Designing a nanobody against an Enterococcus YlbF family regulator

The nanobody covers a largely helical surface of this Enterococcus YlbF family regulator, where nonpolar side chains lie among glutamates and a glutamine. Structures and binding effects here are all computed predictions, not measurements.

Target sequence: MIYDEAFFEIEDQIDSLVTVIKASETCRNYQIAKQTMHQDPVAQELMRTFSEKKLDFERIEAYGAYAPDFKEKKRAMRTAKRQLDLNEQVSEYRWSETQLQRLLDELTVAISTCFSPTVKVDAGSPFFQSKSSCGGNCHARG

Starting nanobody: QVQLVETGGGLVQPGGSLRLSCTASGFTSPIYVMTWYRQAPGKQRELVAVIFVLANTANYTDSVRGRFTISRDNTKNMVYLQMNSLKPEDTAVYYCNVNFTGSWGQGTQVTVSS

Numbering is sequential along each chain, rather than by an antibody scheme. Every change is in the nanobody, and each variant is compared with the working design, the best so far.

Problem. Would F52P+F100L, in CDR2 and CDR3, bind less well than the starting design?

Solution. Yes, it is predicted to bind less well and is dropped. Phe52 lay against target Ile21, Leu103, Glu106 and Leu107, and Phe100 against target Gln13, Ile14, Leu17, Leu107 and Ala110. The variant cannot be placed reliably, and neither change can be blamed alone.

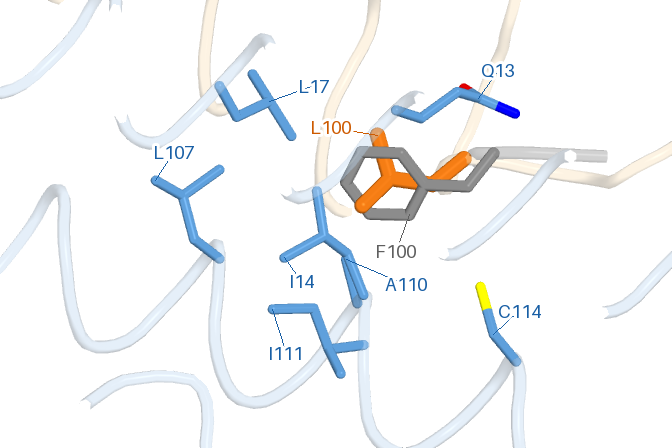
F100L beside target Gln13, Ile14, Leu17 and Leu107, with the old side chain gray, the new orange and target residues blue. In every panel, a dashed line is a polar contact in that particular model; only those that persist from model to model count as bonds in the text.

Problem. Should V53I, in CDR2, be avoided?

Solution. Not necessarily; it is predicted to be neutral, and Val53 stays. Both residues make a backbone hydrogen bond to target Glu106, which an extra side-chain carbon presumably leaves undisturbed.

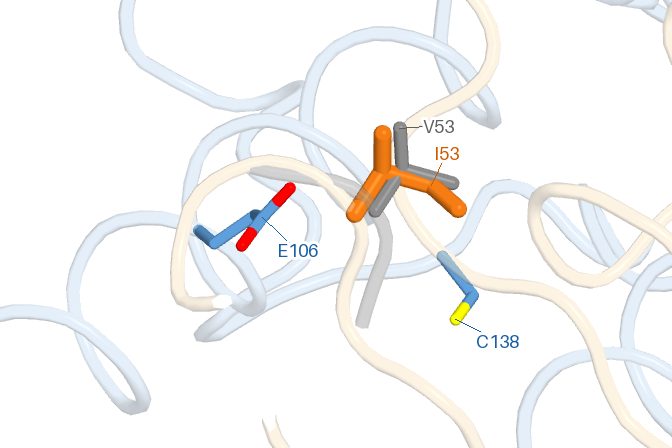
V53I with target Glu106 and Cys138.

Problem. State whether N59H, in CDR2, is favourable or unfavourable for binding.

Solution. Favourable in the prediction, so it joins the working design. Asn59 only grazed target Val20, Ser24 and Leu103. His59 rests against Ser24 and Leu103, suggesting that its ring fills this edge more fully.

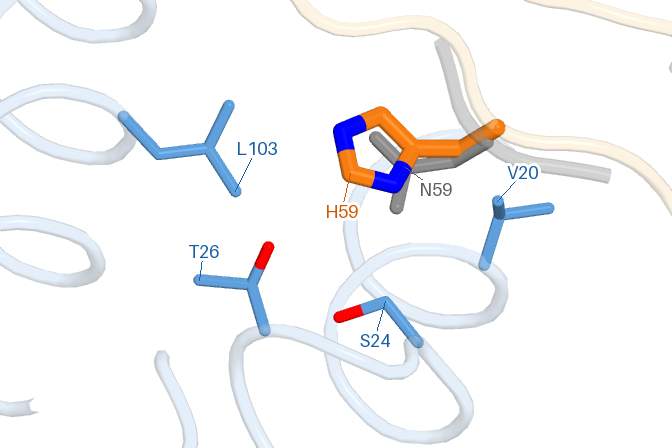
N59H with target Val20, Ser24 and Leu103.

Problem. Would F100D+G102L, both in CDR3, weaken binding?

Solution. Yes, the predicted loss is large, and the variant is discarded without a dependable pose. Aspartate probably suits the nonpolar surroundings of Phe100 poorly, although replacing Gly102, which skimmed target Ala6, Glu9 and Ile10, may contribute.

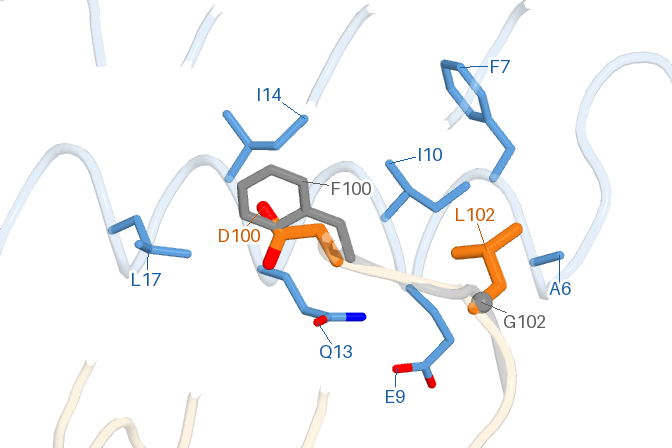
F100D+G102L laid onto the earlier design's pose, with target Ala6, Ile10, Ile14 and Leu17.

Problem. Should the CDR3 pair N97D+F100Y be avoided?

Solution. Yes, predicted binding drops sharply, and no convincing complex forms. Asn97 hydrogen-bonded to target Gln13. Aspartate lacks its amide donor, while tyrosine may push a hydroxyl among the nonpolar neighbours of Phe100. Either could be responsible.

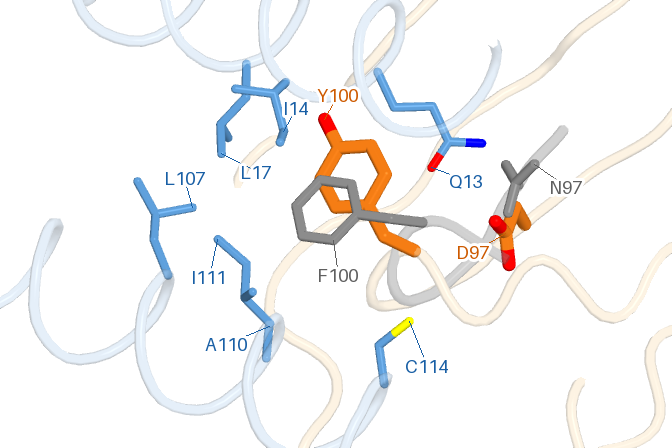
N97D+F100Y with target Gln13, Ile14, Leu17 and Leu107.

Problem. Is F52Y+H59F, in CDR2, favourable or unfavourable?

Solution. Strongly unfavourable in the model, with no trustworthy pose, so it is rejected. Phe52 and His59 both met target Leu103. An added hydroxyl and a larger neighbouring ring might crowd that area, but their effects cannot be separated.

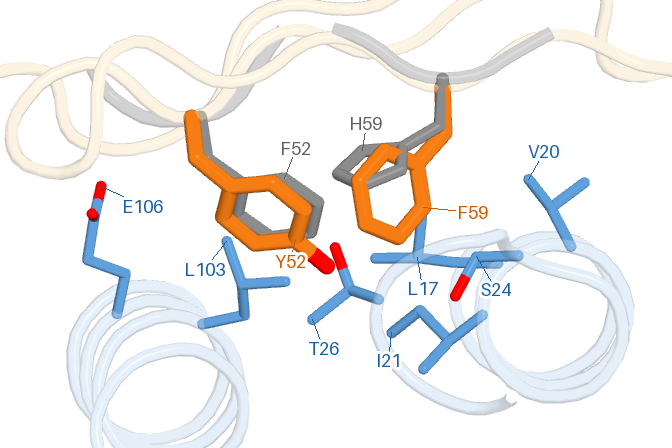
F52Y+H59F with target Ile21, Ser24, Leu103 and Glu106.

Problem. Would the CDR2 variant V50A bind less well than the working design?

Solution. No, it is expected to bind about as well, and Val50 remains. Alanine hardly reaches target Leu17, which valine pressed against, while nanobody Ala55 gains contact with target Leu103, perhaps compensating.

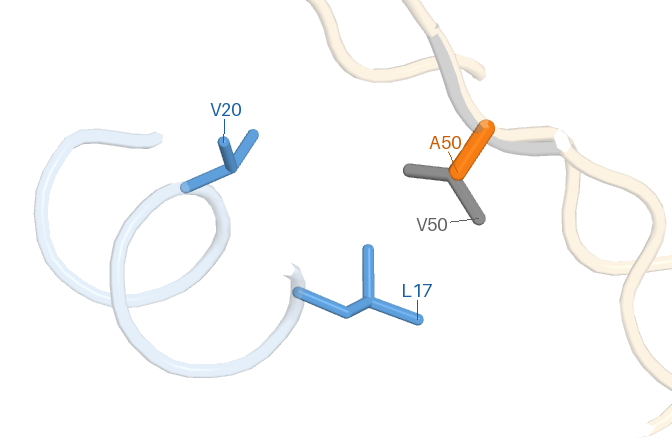
V50A with target Leu17 and Val20.

Problem. Should Y32V+L54H, in CDR1 and CDR2, be avoided?

Solution. Not necessarily; the prediction is neutral, and the working design stands. Val32 keeps tyrosine's contacts with target Ala110 and Thr113 but loses Glu106 and Val109. His54 still meets Glu106, though the backbone hydrogen bonds from nanobody positions 53 to 55 disappear. New contacts, including nanobody Asn99 with target Cys114, may offset this.

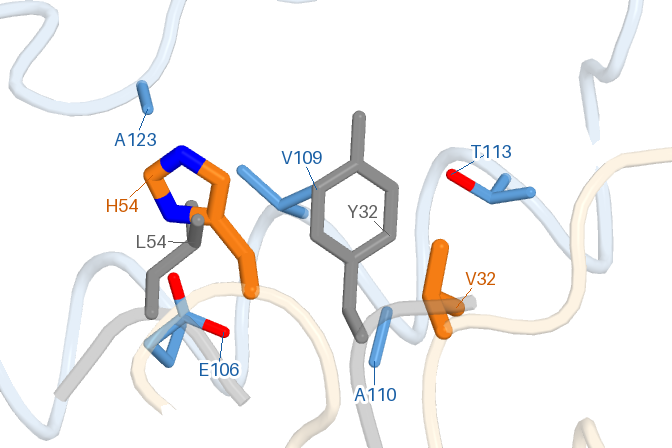
Y32V+L54H with target Glu106, Val109, Ala110 and Thr113.

Problem. State whether N99M+G102Y, in CDR3, helps or harms binding.

Solution. Neither; it looks neutral in the model and is not kept. Where the old residues made glancing contact, Met99 settles against target Ala110 and Thr113, and Tyr102 against target Ala6 and Ile10. Nanobody Tyr32 loses Ala110 and Thr113, so the added bulk may largely trade one contact for another.

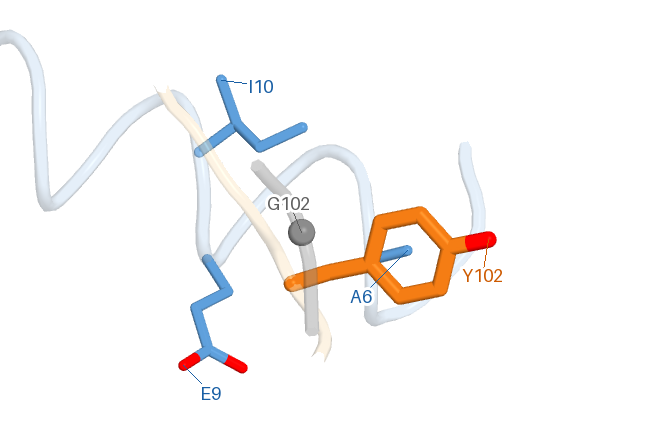
G102Y with target Ala6, Glu9 and Ile10.

Problem. Would F100K, in CDR3, bind less well than the working design?

Solution. Yes, it is predicted to bind far less well, with no reliable placement, so Phe100 stays. This lone change implicates position 100 directly. Burying a charge among target Ile14, Leu17 and Leu107 is probably costly.

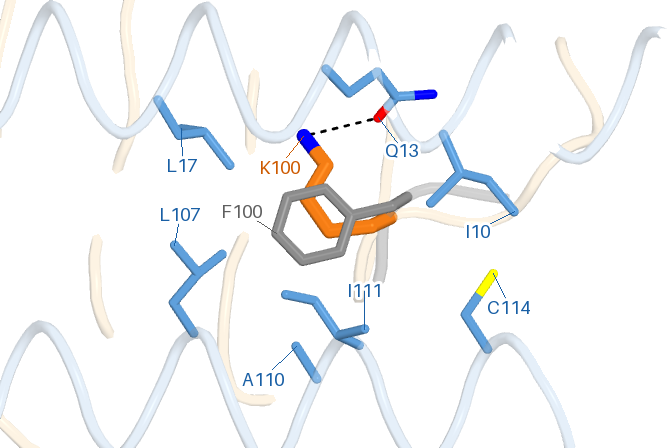
F100K with target Ile10, Leu17, Leu107 and Ala110.

Problem. Should L54P+G102P, in CDR2 and CDR3, be avoided?

Solution. No, it boosts predicted binding and becomes the working design. Pro102 sits against target Ala6, Glu9 and Ile10, which glycine only brushed. Pro54 still touches target Glu106 but loses leucine's backbone hydrogen bonds to it and to target Arg102. Nanobody Phe100 gains a backbone hydrogen bond to target Gln13 as Tyr37 and Asn97 lose their bonds to it. Closer packing or stiffer loops could explain the pair's gain.

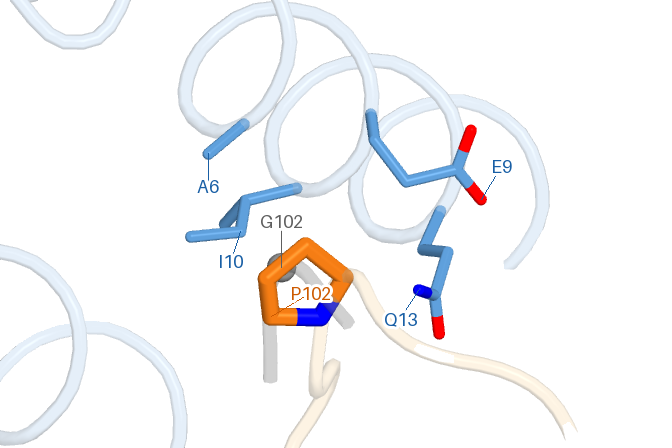
G102P with target Ala6, Glu9, Ile10 and Gln13.

Problem. Is M34A+H59L, in CDR1 and CDR2, favourable or unfavourable?

Solution. Neither; predicted binding is similar, and the variant is set aside. Position 34 has no lasting target contact either way. Leu59 keeps target Ile21 and Leu103 and swaps Ser24 for Val20, so a nonpolar side chain seems acceptable here.

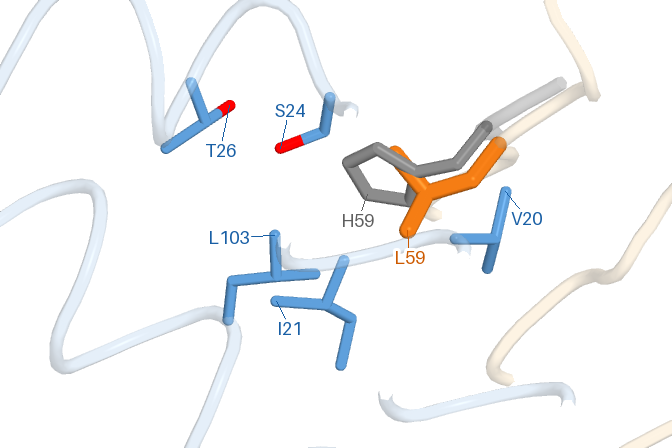
H59L with target Val20, Ile21, Ser24 and Leu103.

Problem. Would V50I+N97Q, in CDR2 and CDR3, reduce binding?

Solution. Yes, steeply in the prediction, so it is discarded. Val50 abutted target Leu17, and Asn97 lightly touched target Gln13. Both replacements add a carbon and might overfill the interface, but without a credible pose the cause remains uncertain.

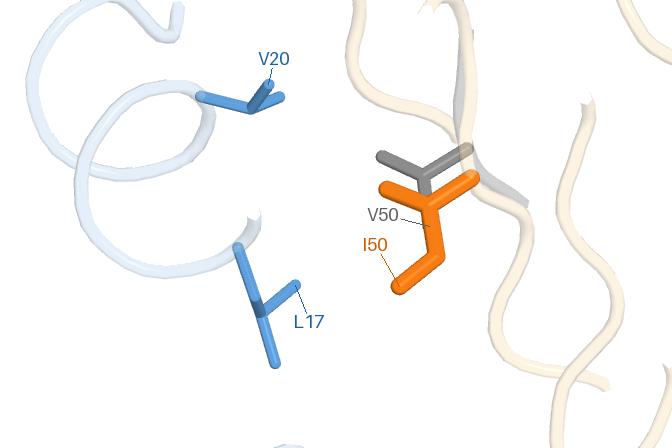
V50I with target Leu17 and Val20.

Problem. Should H59N+T101L, in CDR2 and CDR3, be avoided?

Solution. Not necessarily; it is modelled as neutral, and the working design is unchanged. Asn59 loosens the contact with target Ser24 and Leu103, while Leu101 preserves threonine's backbone hydrogen bond to target Gln13. The contacts do not explain why giving up histidine shows no cost here.

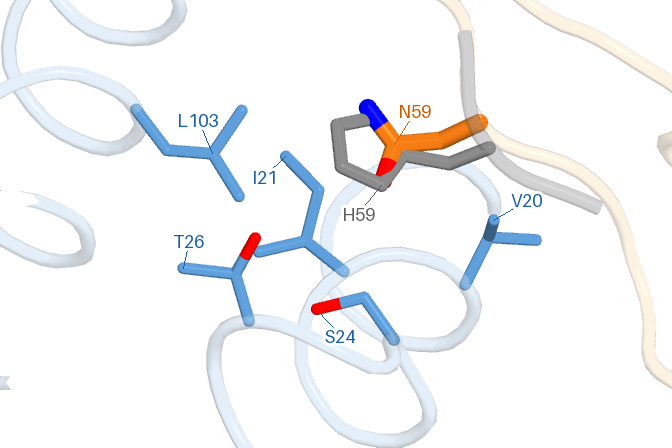
H59N with target Val20, Ile21, Ser24 and Leu103.

Problem. State whether P54K+F100L, in CDR2 and CDR3, is favourable or unfavourable.

Solution. Favourable by prediction, and both changes are carried forward. Lys54 restores backbone hydrogen bonds to target Arg102 and Glu106, plausibly because it has the backbone NH and flexibility that proline lacks. Leu100 keeps target Gln13, Ile14 and Leu17, gains Leu107, and releases Ala110, Ile111 and Cys114. Neither change earns sole credit, but leucine's fit here suggests that F52P drove the earlier F52P+F100L loss.

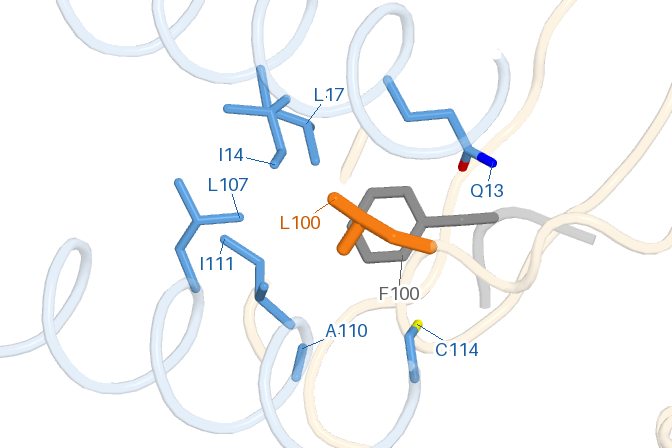
F100L with target Gln13, Ile14, Leu17 and Leu107.

Problem. Would A55E+T57V, in CDR2, bind less well than the working design?

Solution. Yes, predicted binding falls, and it is not adopted. Both new residues lie against target Leu103, but Glu55 brings negative charge close to target Glu106, and nanobody Lys54 loses its bond to target Arg102. Repulsion may outweigh the extra packing.

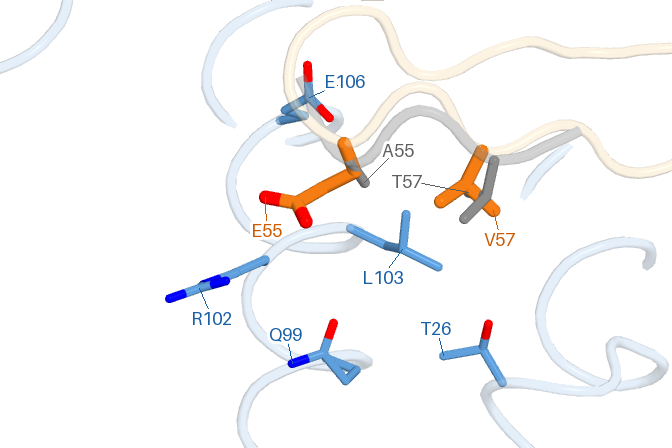
A55E+T57V with target Arg102, Leu103 and Glu106.

Problem. Should T28I+L100E, in CDR1 and CDR3, be avoided?

Solution. Yes, predicted binding drops heavily, leaving no dependable pose. Thr28 had no steady contact with the target, so the likelier cause is glutamate's charge in the nonpolar site that Leu100 filled.

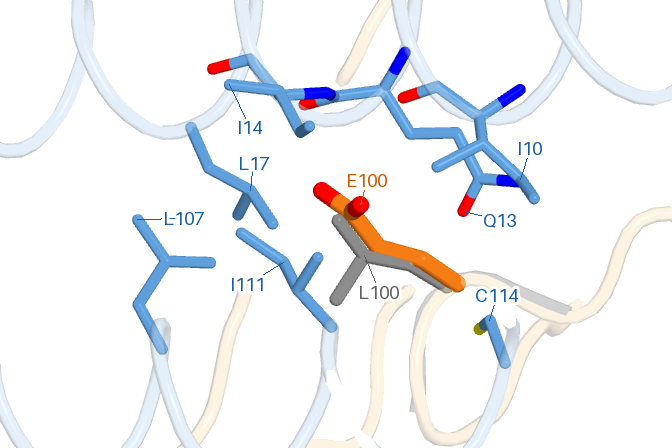
L100E laid onto the earlier design's pose, with target Gln13, Ile14, Leu17 and Leu107.

The best design carries L54K+N59H+F100L+G102P relative to the start. It is predicted to bind far better, with a confidently modelled interface.

Final nanobody: QVQLVETGGGLVQPGGSLRLSCTASGFTSPIYVMTWYRQAPGKQRELVAVIFVKANTAHYTDSVRGRFTISRDNTKNMVYLQMNSLKPEDTAVYYCNVNLTPSWGQGTQVTVSS

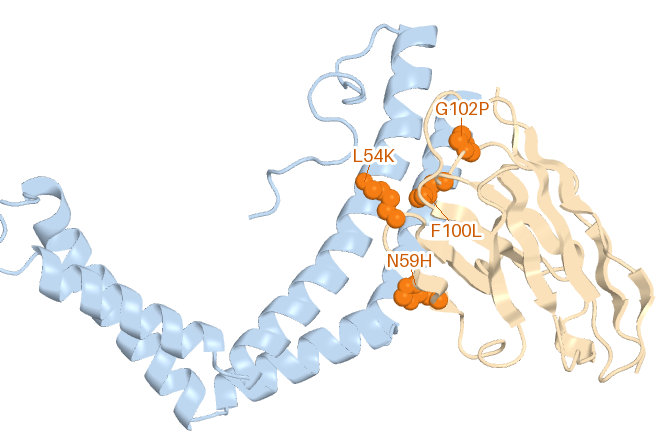
The final complex, with the target pale blue, the nanobody pale orange and side chains that differ from the start as orange spheres.

For this target, the predictions favor nonpolar side chains at two nanobody positions: leucine or phenylalanine at 100, against target Ile14, Leu17 and Leu107, and phenylalanine at 52, against target Ile21 and Leu103. Around them, the preferred design offers target Glu106 backbone hydrogen bonds from positions 53 to 55, with lysine at 54, and offers target Gln13 others from 100 and 101. Framework Arg45 forms a salt bridge with target Glu9, and framework Trp104 hydrogen-bonds to it. Histidine at 59 and proline at 102 suit the edges, though both positions tolerate alternatives.

The predictions argue most clearly against charge at nanobody position 100. On evidence from paired changes only, they also discourage tyrosine there, replacing Phe52 or Asn97, enlarging Val50, and placing an acidic side chain at 55 beside target Glu106.